The target was the bacterial large ribosomal subunit protein uL18.

Target sequence: MVSKKSRTQVREKKHKRMRNHLAGTAERPRLAVFRSNQHMYAQIIDDTVGHTLVSASTLNKDVKAELEFTNNVDAAAKLGTVIAKKALDKNIKEVVFDRGGFIYQGKVKALAEAAREAGLEF

Starting nanobody sequence: QLQLVETGGGLVKPGGSLRLSCVVSGFTISEYLMAWVRQAPGKELEWVSDIYPEKGKIYYADSVKGRFTISTDNAKNTLYLQMSSLKPEDTAVYYCARMGTEDGPGDIYWGQGTQVTVSS

The two are predicted to dock like this:
């Protein structure tokens, strides 16, 4: 699918304006990673329609229950495995990884490596 | 249809104050971890503050602690960020976000952002 204007033009339904530099498609959606001081979050997004296909975070009880801390390298790796498994369950095998223009480092790298080990391609 | 709309940004002198508002529709904010996140020009996203009303948890980044206050008005389904003692380094686009719950996240949703500029 070729890029559509819908994301920029439909601001009420989408918030794409915040991160206007990467686009995922239905065949290769965007894996976006975000971290707070307390938690980590991952989403897989089809930017052509502005919908999140799967998401996971360390706020989730089942993820958090297996962690001593929700914001370290171990938490990042766990989250990477979880988001990859959710993606594969929906037949999403290939993604474009979006670290938001930030440096590939510690926690972000650990998440990405765990997602690859679980079978996600990028 | 889920919507988050930020307002209250603008130009303010150093030392001034602003209150940002995020009016939410399509969900009840008291049930979710809600956040303010900002991005200064050319910088990474910075988590400013969050609130999880049902758990009674509030967090502030060190850079804003003591100057910013996050709150909700559940009757108006509105999230606020009261900003005081503003500094030029607070200049950024401020986003309201719904992050999720302990029982299972909904999708993470972001508002369109509101510009705050602190300049003499």
């Amino acid at each position: 699918m070729v890029s559509k204007k819908s994301r920029t033009q439909v601001r009420e339904k989408k918030h794409k304006r915040m991160r206007n530099h990467l686009a995922g498609t239905a065949e290769r959606p965007r894996l976006a990673v975000f971290r707070s001081n307390q938690h980590m979050y991952a989403q897989i997004i089809d930017d052509t329609v502005g919908h999140t296909l799967v998401s996971a975070s360390t706020l989730n009880k089942d993820v958090k229950a297996e962690l001593e801390f929700t914001n370290n390298v171990d938490a990042a790796a766990k989250l990477g495995t979880v988001i990859a498994k959710k993606a594969l369950d929906k037949n999403i095998k290939e993604v474009v990884f979006d670290r938001g223009g930030f440096i590939y480092q510690g926690k972000v790298k650990a998440l990405a490596e765990a997602a690859r080990e679980a079978g996600l391609e990028f | 249809q889920l919507q988050l709309v930020e307002t209250g940004g603008g130009l303010v002198k150093p030392g001034g104050s602003l209150r940002l508002s995020c009016v939410v529709s399509g969900f009840t904010i008291s049930e979710y971890l809600m956040a303010w996140v900002r991005q200064a020009p050319g910088k990474e996203l910075e988590w400013v503050s969050d609130i999880y009303p049902e758990k009674g948890k509030i967090y502030y980044a060190d850079s804003v602690k003591g100057r910013f206050t996050i709150s909700t008005d559940n009757a108006k389904n509105t999230l606020y960020l009261q900003m005081s003692s503003l500094k030029p380094e607070d200049t950024a686009v401020y986003y309201c976000a719904r992050m999720g719950t302990e029982d299972g996240p909904g999708d993470i949703y972001w508002g369109q952002g509101t510009q705050v500029t602190v300049s003499s």

Every structure described here, and every gain, loss or lack of change in binding, was computed rather than measured.

## Mutant 1: G106S

G106, in the binder's CDR3 loop, only grazed target S55. The G106S mutant was predicted to perform better than the starting design and became the parent sequence. The serine packed against target S55, A56 and S57, hydrogen-bonding to S55 through its backbone and to S57 through its side chain. Its small hydroxyl group probably helped fasten the loop to this strand.

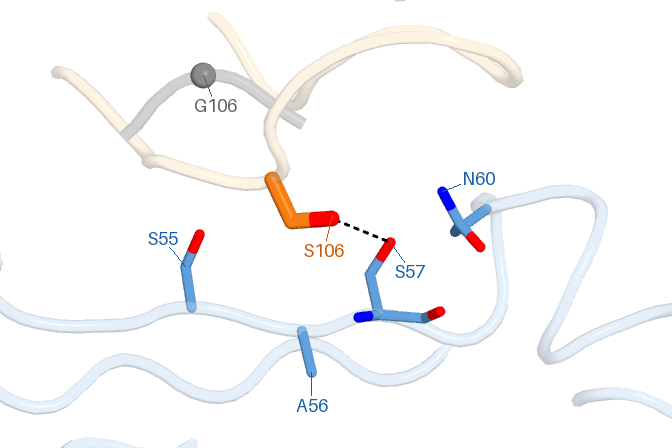
G106S near target S55, A56, S57 and N60, with the old residue gray, the new one orange and target residues blue. The close-ups each come from a single predicted structure, whose polar contacts are dashed; a bond that most other predictions lack is treated as absent in the text.

## Mutant 2: Y52R, G104K

Y52 in CDR2 rested on target L59, while G104 in CDR3 brushed target N60. With both edits, predicted affinity sank far below that of the parent sequence. No reliable binding arrangement emerged, and the effects of the two new positive side chains could not be separated.

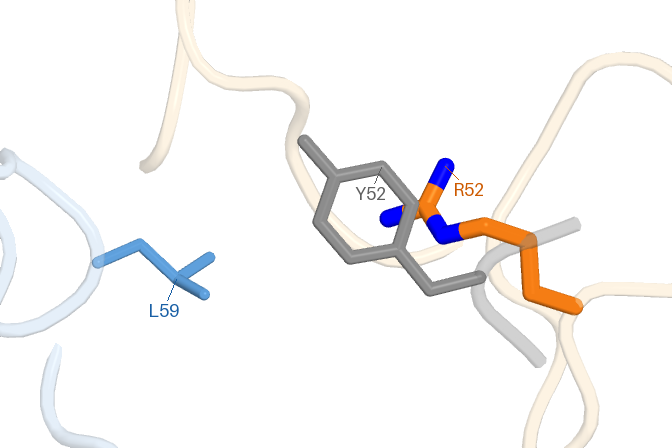
Y52R beside target L59.

## Mutant 3: G104H

Binder G104, with its faint contact to target N60, was next changed alone. With G104H in place, the modelled binder greatly underperformed the parent sequence and could not be placed with confidence. The loop may have needed glycine's small size or backbone freedom, which would also fit the result with lysine.

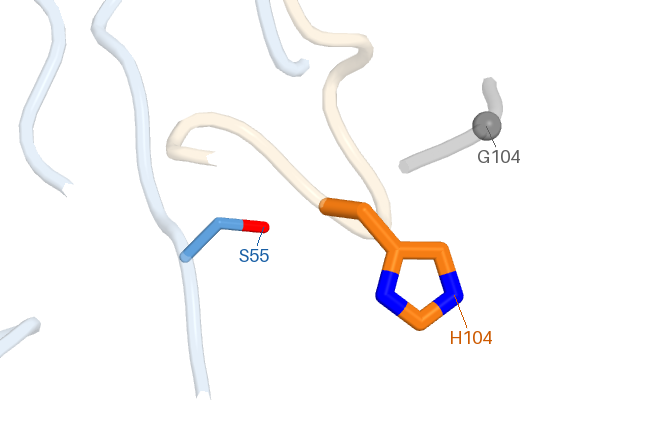
G104H with target S55, overlaid on the parent's pose.

## Mutant 4: Y59L, E102L, D103E

Y59 in CDR2 lay against target Q38. In CDR3, E102 touched target L59, shared a backbone hydrogen bond with K61 and formed a salt bridge with K64, while binder D103 paired with target K61. With the three edits introduced, computed affinity fell sharply. The complex became uncertain, plausibly in part because leucine could not supply the salt bridge.

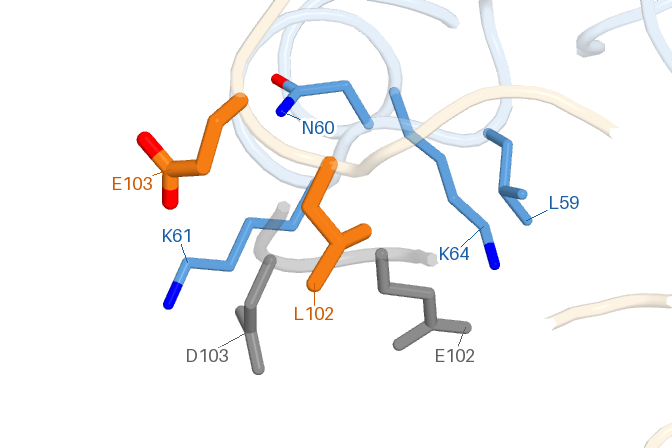
E102L and D103E with target L59, N60, K61 and K64, overlaid on the parent's pose.

## Mutant 5: M99L, E102I, S106V

Three CDR3 residues were changed: M99, which touched target Y41; E102, which engaged target L59, K61 and K64; and S106, which lay along target S55 to S57. The predicted outcome was a steep decline, with no dependable pose. Removing a charge and a hydroxyl group may have weakened two polar attachments at once.

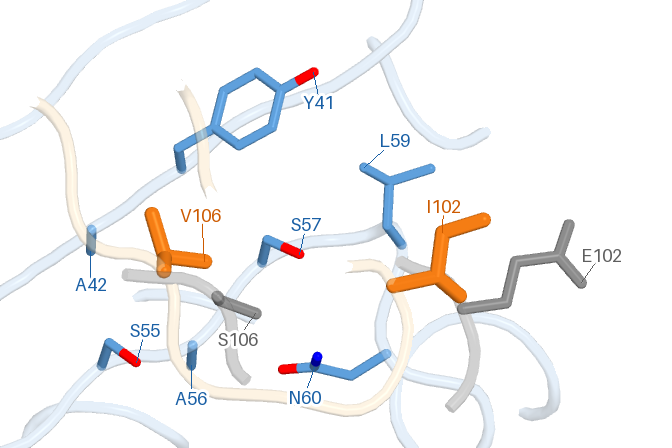
S106V and E102I with target Y41, S55, A56, S57 and L59.

## Mutant 6: G100E

G100 in CDR3 made only glancing contact with target L59. Taken on its own, G100E was predicted to disfavor binding strongly. No trustworthy complex resulted, but a larger, charged residue probably fitted poorly beside that leucine.

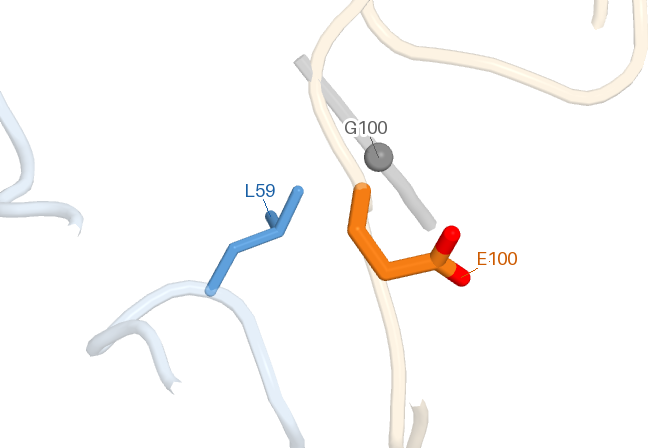
G100E with target L59, overlaid on the parent's pose.

## Mutant 7: E102Q, D103E

Binder E102 and D103 formed salt bridges with K64 and K61, respectively, on a target helix. The double mutant performed far worse than the parent sequence in the predictions, and its placement was unclear. Conservative as they looked, one edit removed a charge and the other lengthened an acidic side chain, so either could have upset the pairing.

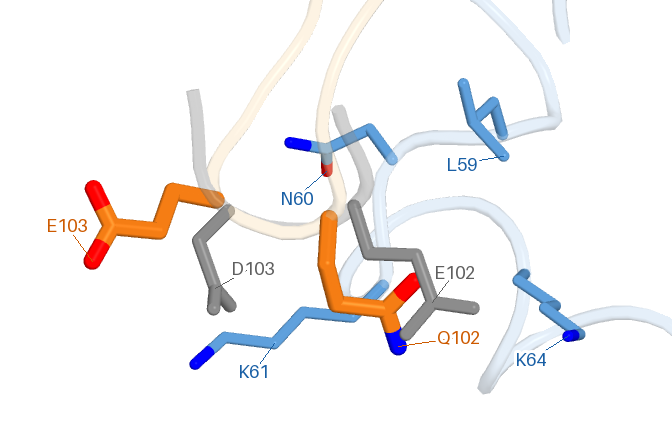
E102Q and D103E with target L59, N60, K61 and K64, overlaid on the parent's pose.

## Mutant 8: M99L, G100S, I108L

In CDR3, M99 touched target Y41, G100 skimmed target L59, and I108 sat against target F34, Y41 and Q43. The mutant's expected affinity dropped far below that of the parent sequence, leaving no credible pose. Both leucines preserved hydrophobicity, so their shapes or the loss of glycine may have been responsible.

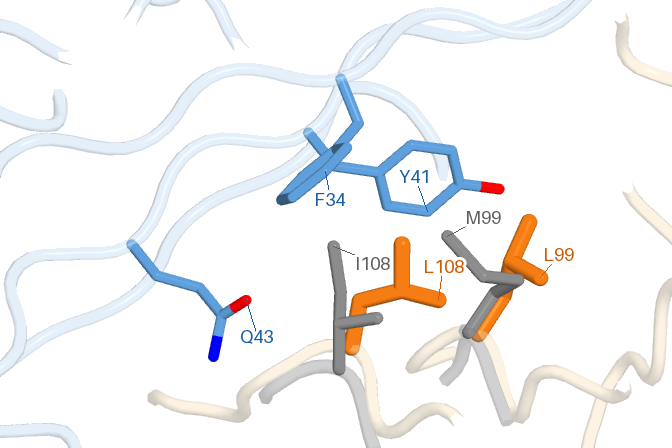
I108L and M99L with target F34, Y41 and Q43, overlaid on the parent's pose.

## Mutant 9: E102L

Binder E102, the partner of target L59, K61 and K64, was now replaced alone. With E102L in place, the binder was predicted to fall far short of the parent sequence. This single edit sufficed to leave the complex unresolved. Leucine, isoleucine and glutamine all lacked the charge that paired with target K64, suggesting a common cause, although only leucine was tested separately.

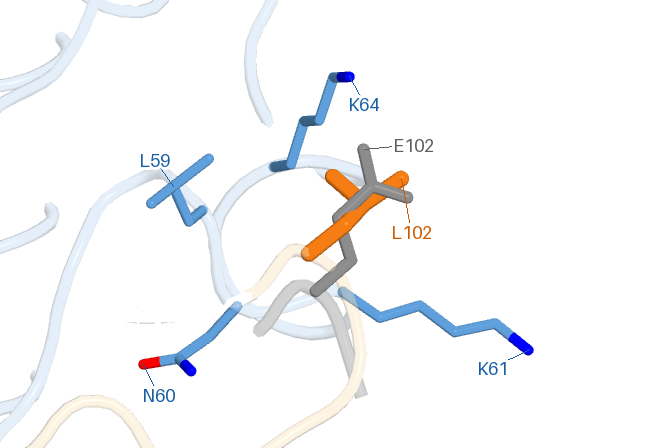
E102L with target L59, N60, K61 and K64.

## Mutant 10: E54R, T101N, P105D

E54 in CDR2 and P105 in CDR3 had no stable target contacts, and binder T101 only brushed target L59 and N60. With these edits introduced, predicted affinity rose, and the mutant became the parent sequence, retaining G106S.

The new residues added no contacts, but the binder shifted. Framework E44 moved from target I103 to G101, and framework W47 met target F34. Binder L45 and D103 stopped packing against target F102 and K61, respectively. These contacts did not clearly explain the gain, and no single edit could be credited.

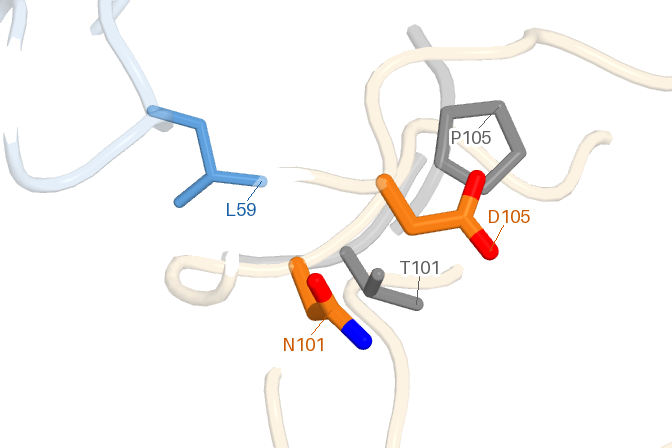
T101N and P105D with target L59.

## Mutant 11: L33A, Y52R, P53V

Edits were made to L33 in CDR1 and Y52 in CDR2, which both leaned on target L59, and to binder P53, which had no consistent partner. The computed result was a decline in binding. In the shifted complex, alanine scarcely reached L59, while arginine still touched it but lay near target K64. Lost packing and repulsion between positive charges were both plausible causes.

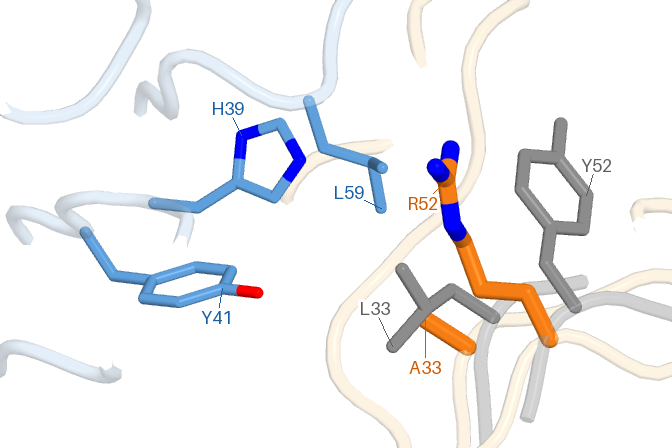
Y52R and L33A with target H39, Y41 and L59.

## Mutant 12: L33F, N101Q

Binder L33 contacted target L59, and binder N101 grazed target L59 and N60. Taken together, the edits were predicted to disfavor binding heavily. F33 still met L59, but the pose moved: binder Y52 lost that leucine, and E102 lost its bonds to target K61 and K64. The added bulk may have displaced these neighbors.

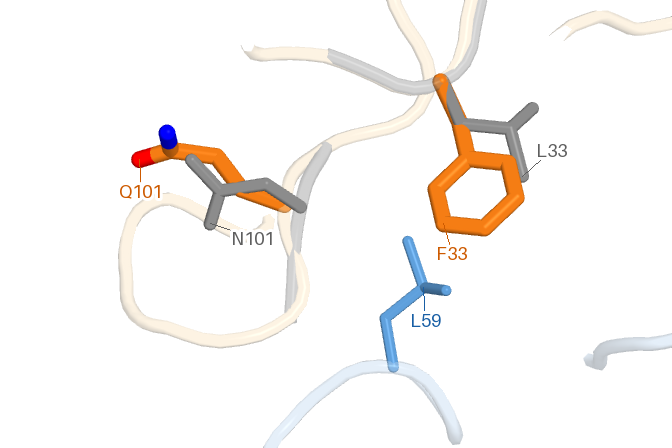
L33F and N101Q with target L59.

## Mutant 13: S106N, I108H

Binder S106 now hydrogen-bonded to target S55 and touched A56, while binder I108 lay against target Y41 and Q43. The mutant was predicted to perform far worse than the parent sequence. N106 bonded to target S55 and S57 but lost A56, and H108 kept both partners in an altered pose. A bulkier residue at 106 or a more polar one at 108 probably fitted the strands less well.

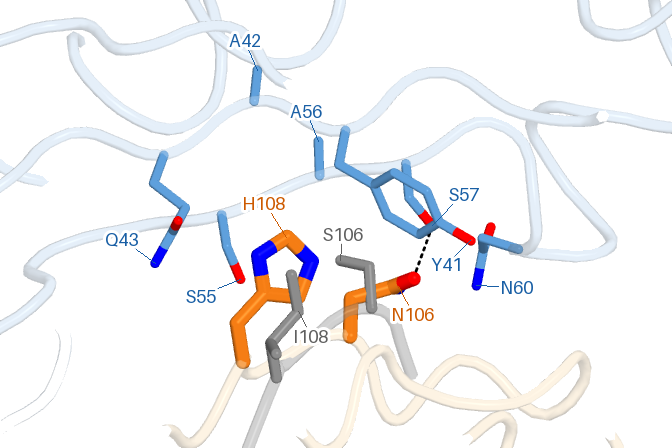
S106N and I108H with target Y41, Q43, S55, A56 and S57.

## Mutant 14: Y59W

Binder Y59 rested against target Q38. The Y59W mutant's predicted affinity stayed about level with that of the parent sequence, and the edit was not kept. Tryptophan preserved the contact, and framework W110 gained one with target F34. The site apparently accepted either aromatic ring.

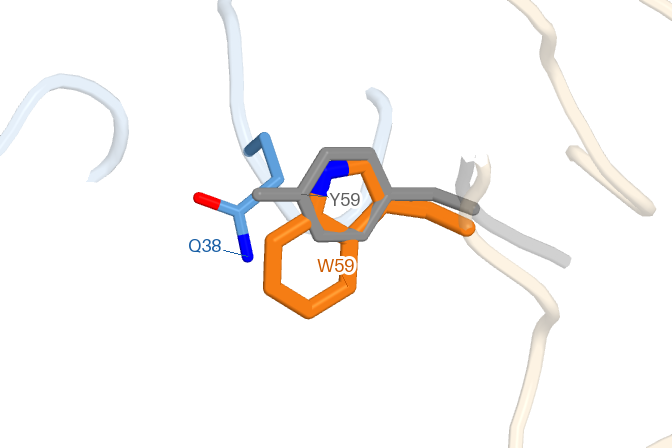
Y59W beside target Q38.

## Mutant 15: Y52W, R54E

Binder Y52 touched target L59, whereas binder R54 had no lasting contact. With Y52W and the reversion R54E in place, the modelled binder underperformed the parent sequence. The pose shifted, but W52 still met L59 and E54 remained unengaged, so the contacts offered no explanation.

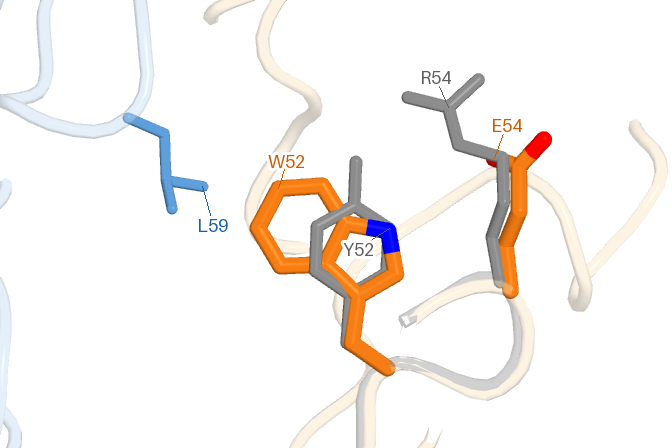
Y52W and R54E with target L59.

## Mutant 16: I108N

Binder I108 packed against target Y41 and Q43. With I108N introduced, computed affinity fell. Asparagine kept Q43 but lost Y41, and as the binder shifted, its W47 and Y59 changed partners. The target's aromatic ring probably favored a hydrophobic neighbor of isoleucine's shape.

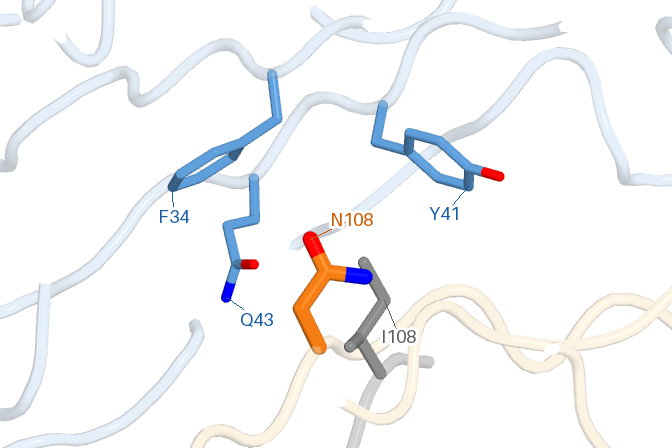
I108N with target F34, Y41 and Q43.

## Mutant 17: Y52E, K57E

Two CDR2 residues became glutamate: Y52, which lay on target L59, and K57, which had no steady partner. The predicted outcome was an improvement over the parent sequence, and both edits were kept. The pose shifted and E52 hydrogen-bonded to target H39, while E57 remained free. That bond, or added negative charge facing a basic target, may have helped, though neither edit was tested alone.

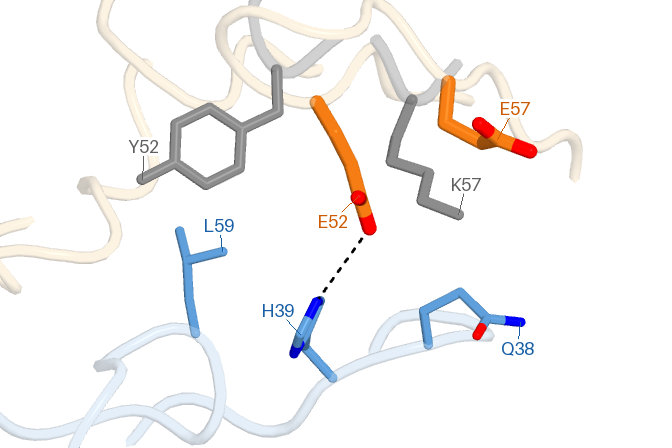
Y52E and K57E with target Q38, H39 and L59.

## The resulting design

Mutant 17 was the best design overall and was predicted to bind far better than the starting nanobody. It carried Y52E, E54R, K57E, T101N, P105D and G106S.

Final sequence: QLQLVETGGGLVKPGGSLRLSCVVSGFTISEYLMAWVRQAPGKELEWVSDIEPRKGEIYYADSVKGRFTISTDNAKNTLYLQMSSLKPEDTAVYYCARMGNEDGDSDIYWGQGTQVTVSS

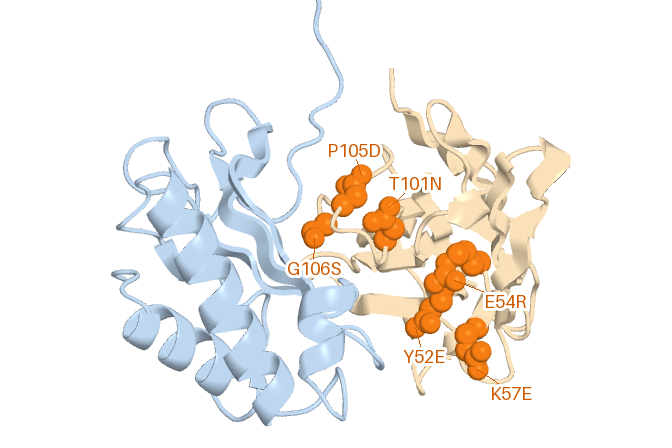
The final complex, with the target pale blue, the binder pale orange and the changed side chains as orange spheres.

The predictions favored a CDR3 with three kinds of attachment: acidic E102 and D103 opposite target K64 and K61, a small serine at 106 against the strand bearing target S55, and hydrophobic M99 and I108 around target Y41. Single edits supported the choices at 102, 106 and 108. Outside CDR3, the favored design placed L33 against target L59, E52 beside target H39 and an aromatic residue at 59 against target Q38. Framework V37 and W47 covered target F34.

The predictions argued against replacing binder glycines 100 and 104, removing the charge at 102 or making 108 polar. Less directly, through combined edits, they also discouraged resizing binder L33, enlarging S106 and placing arginine at 52 near target K64.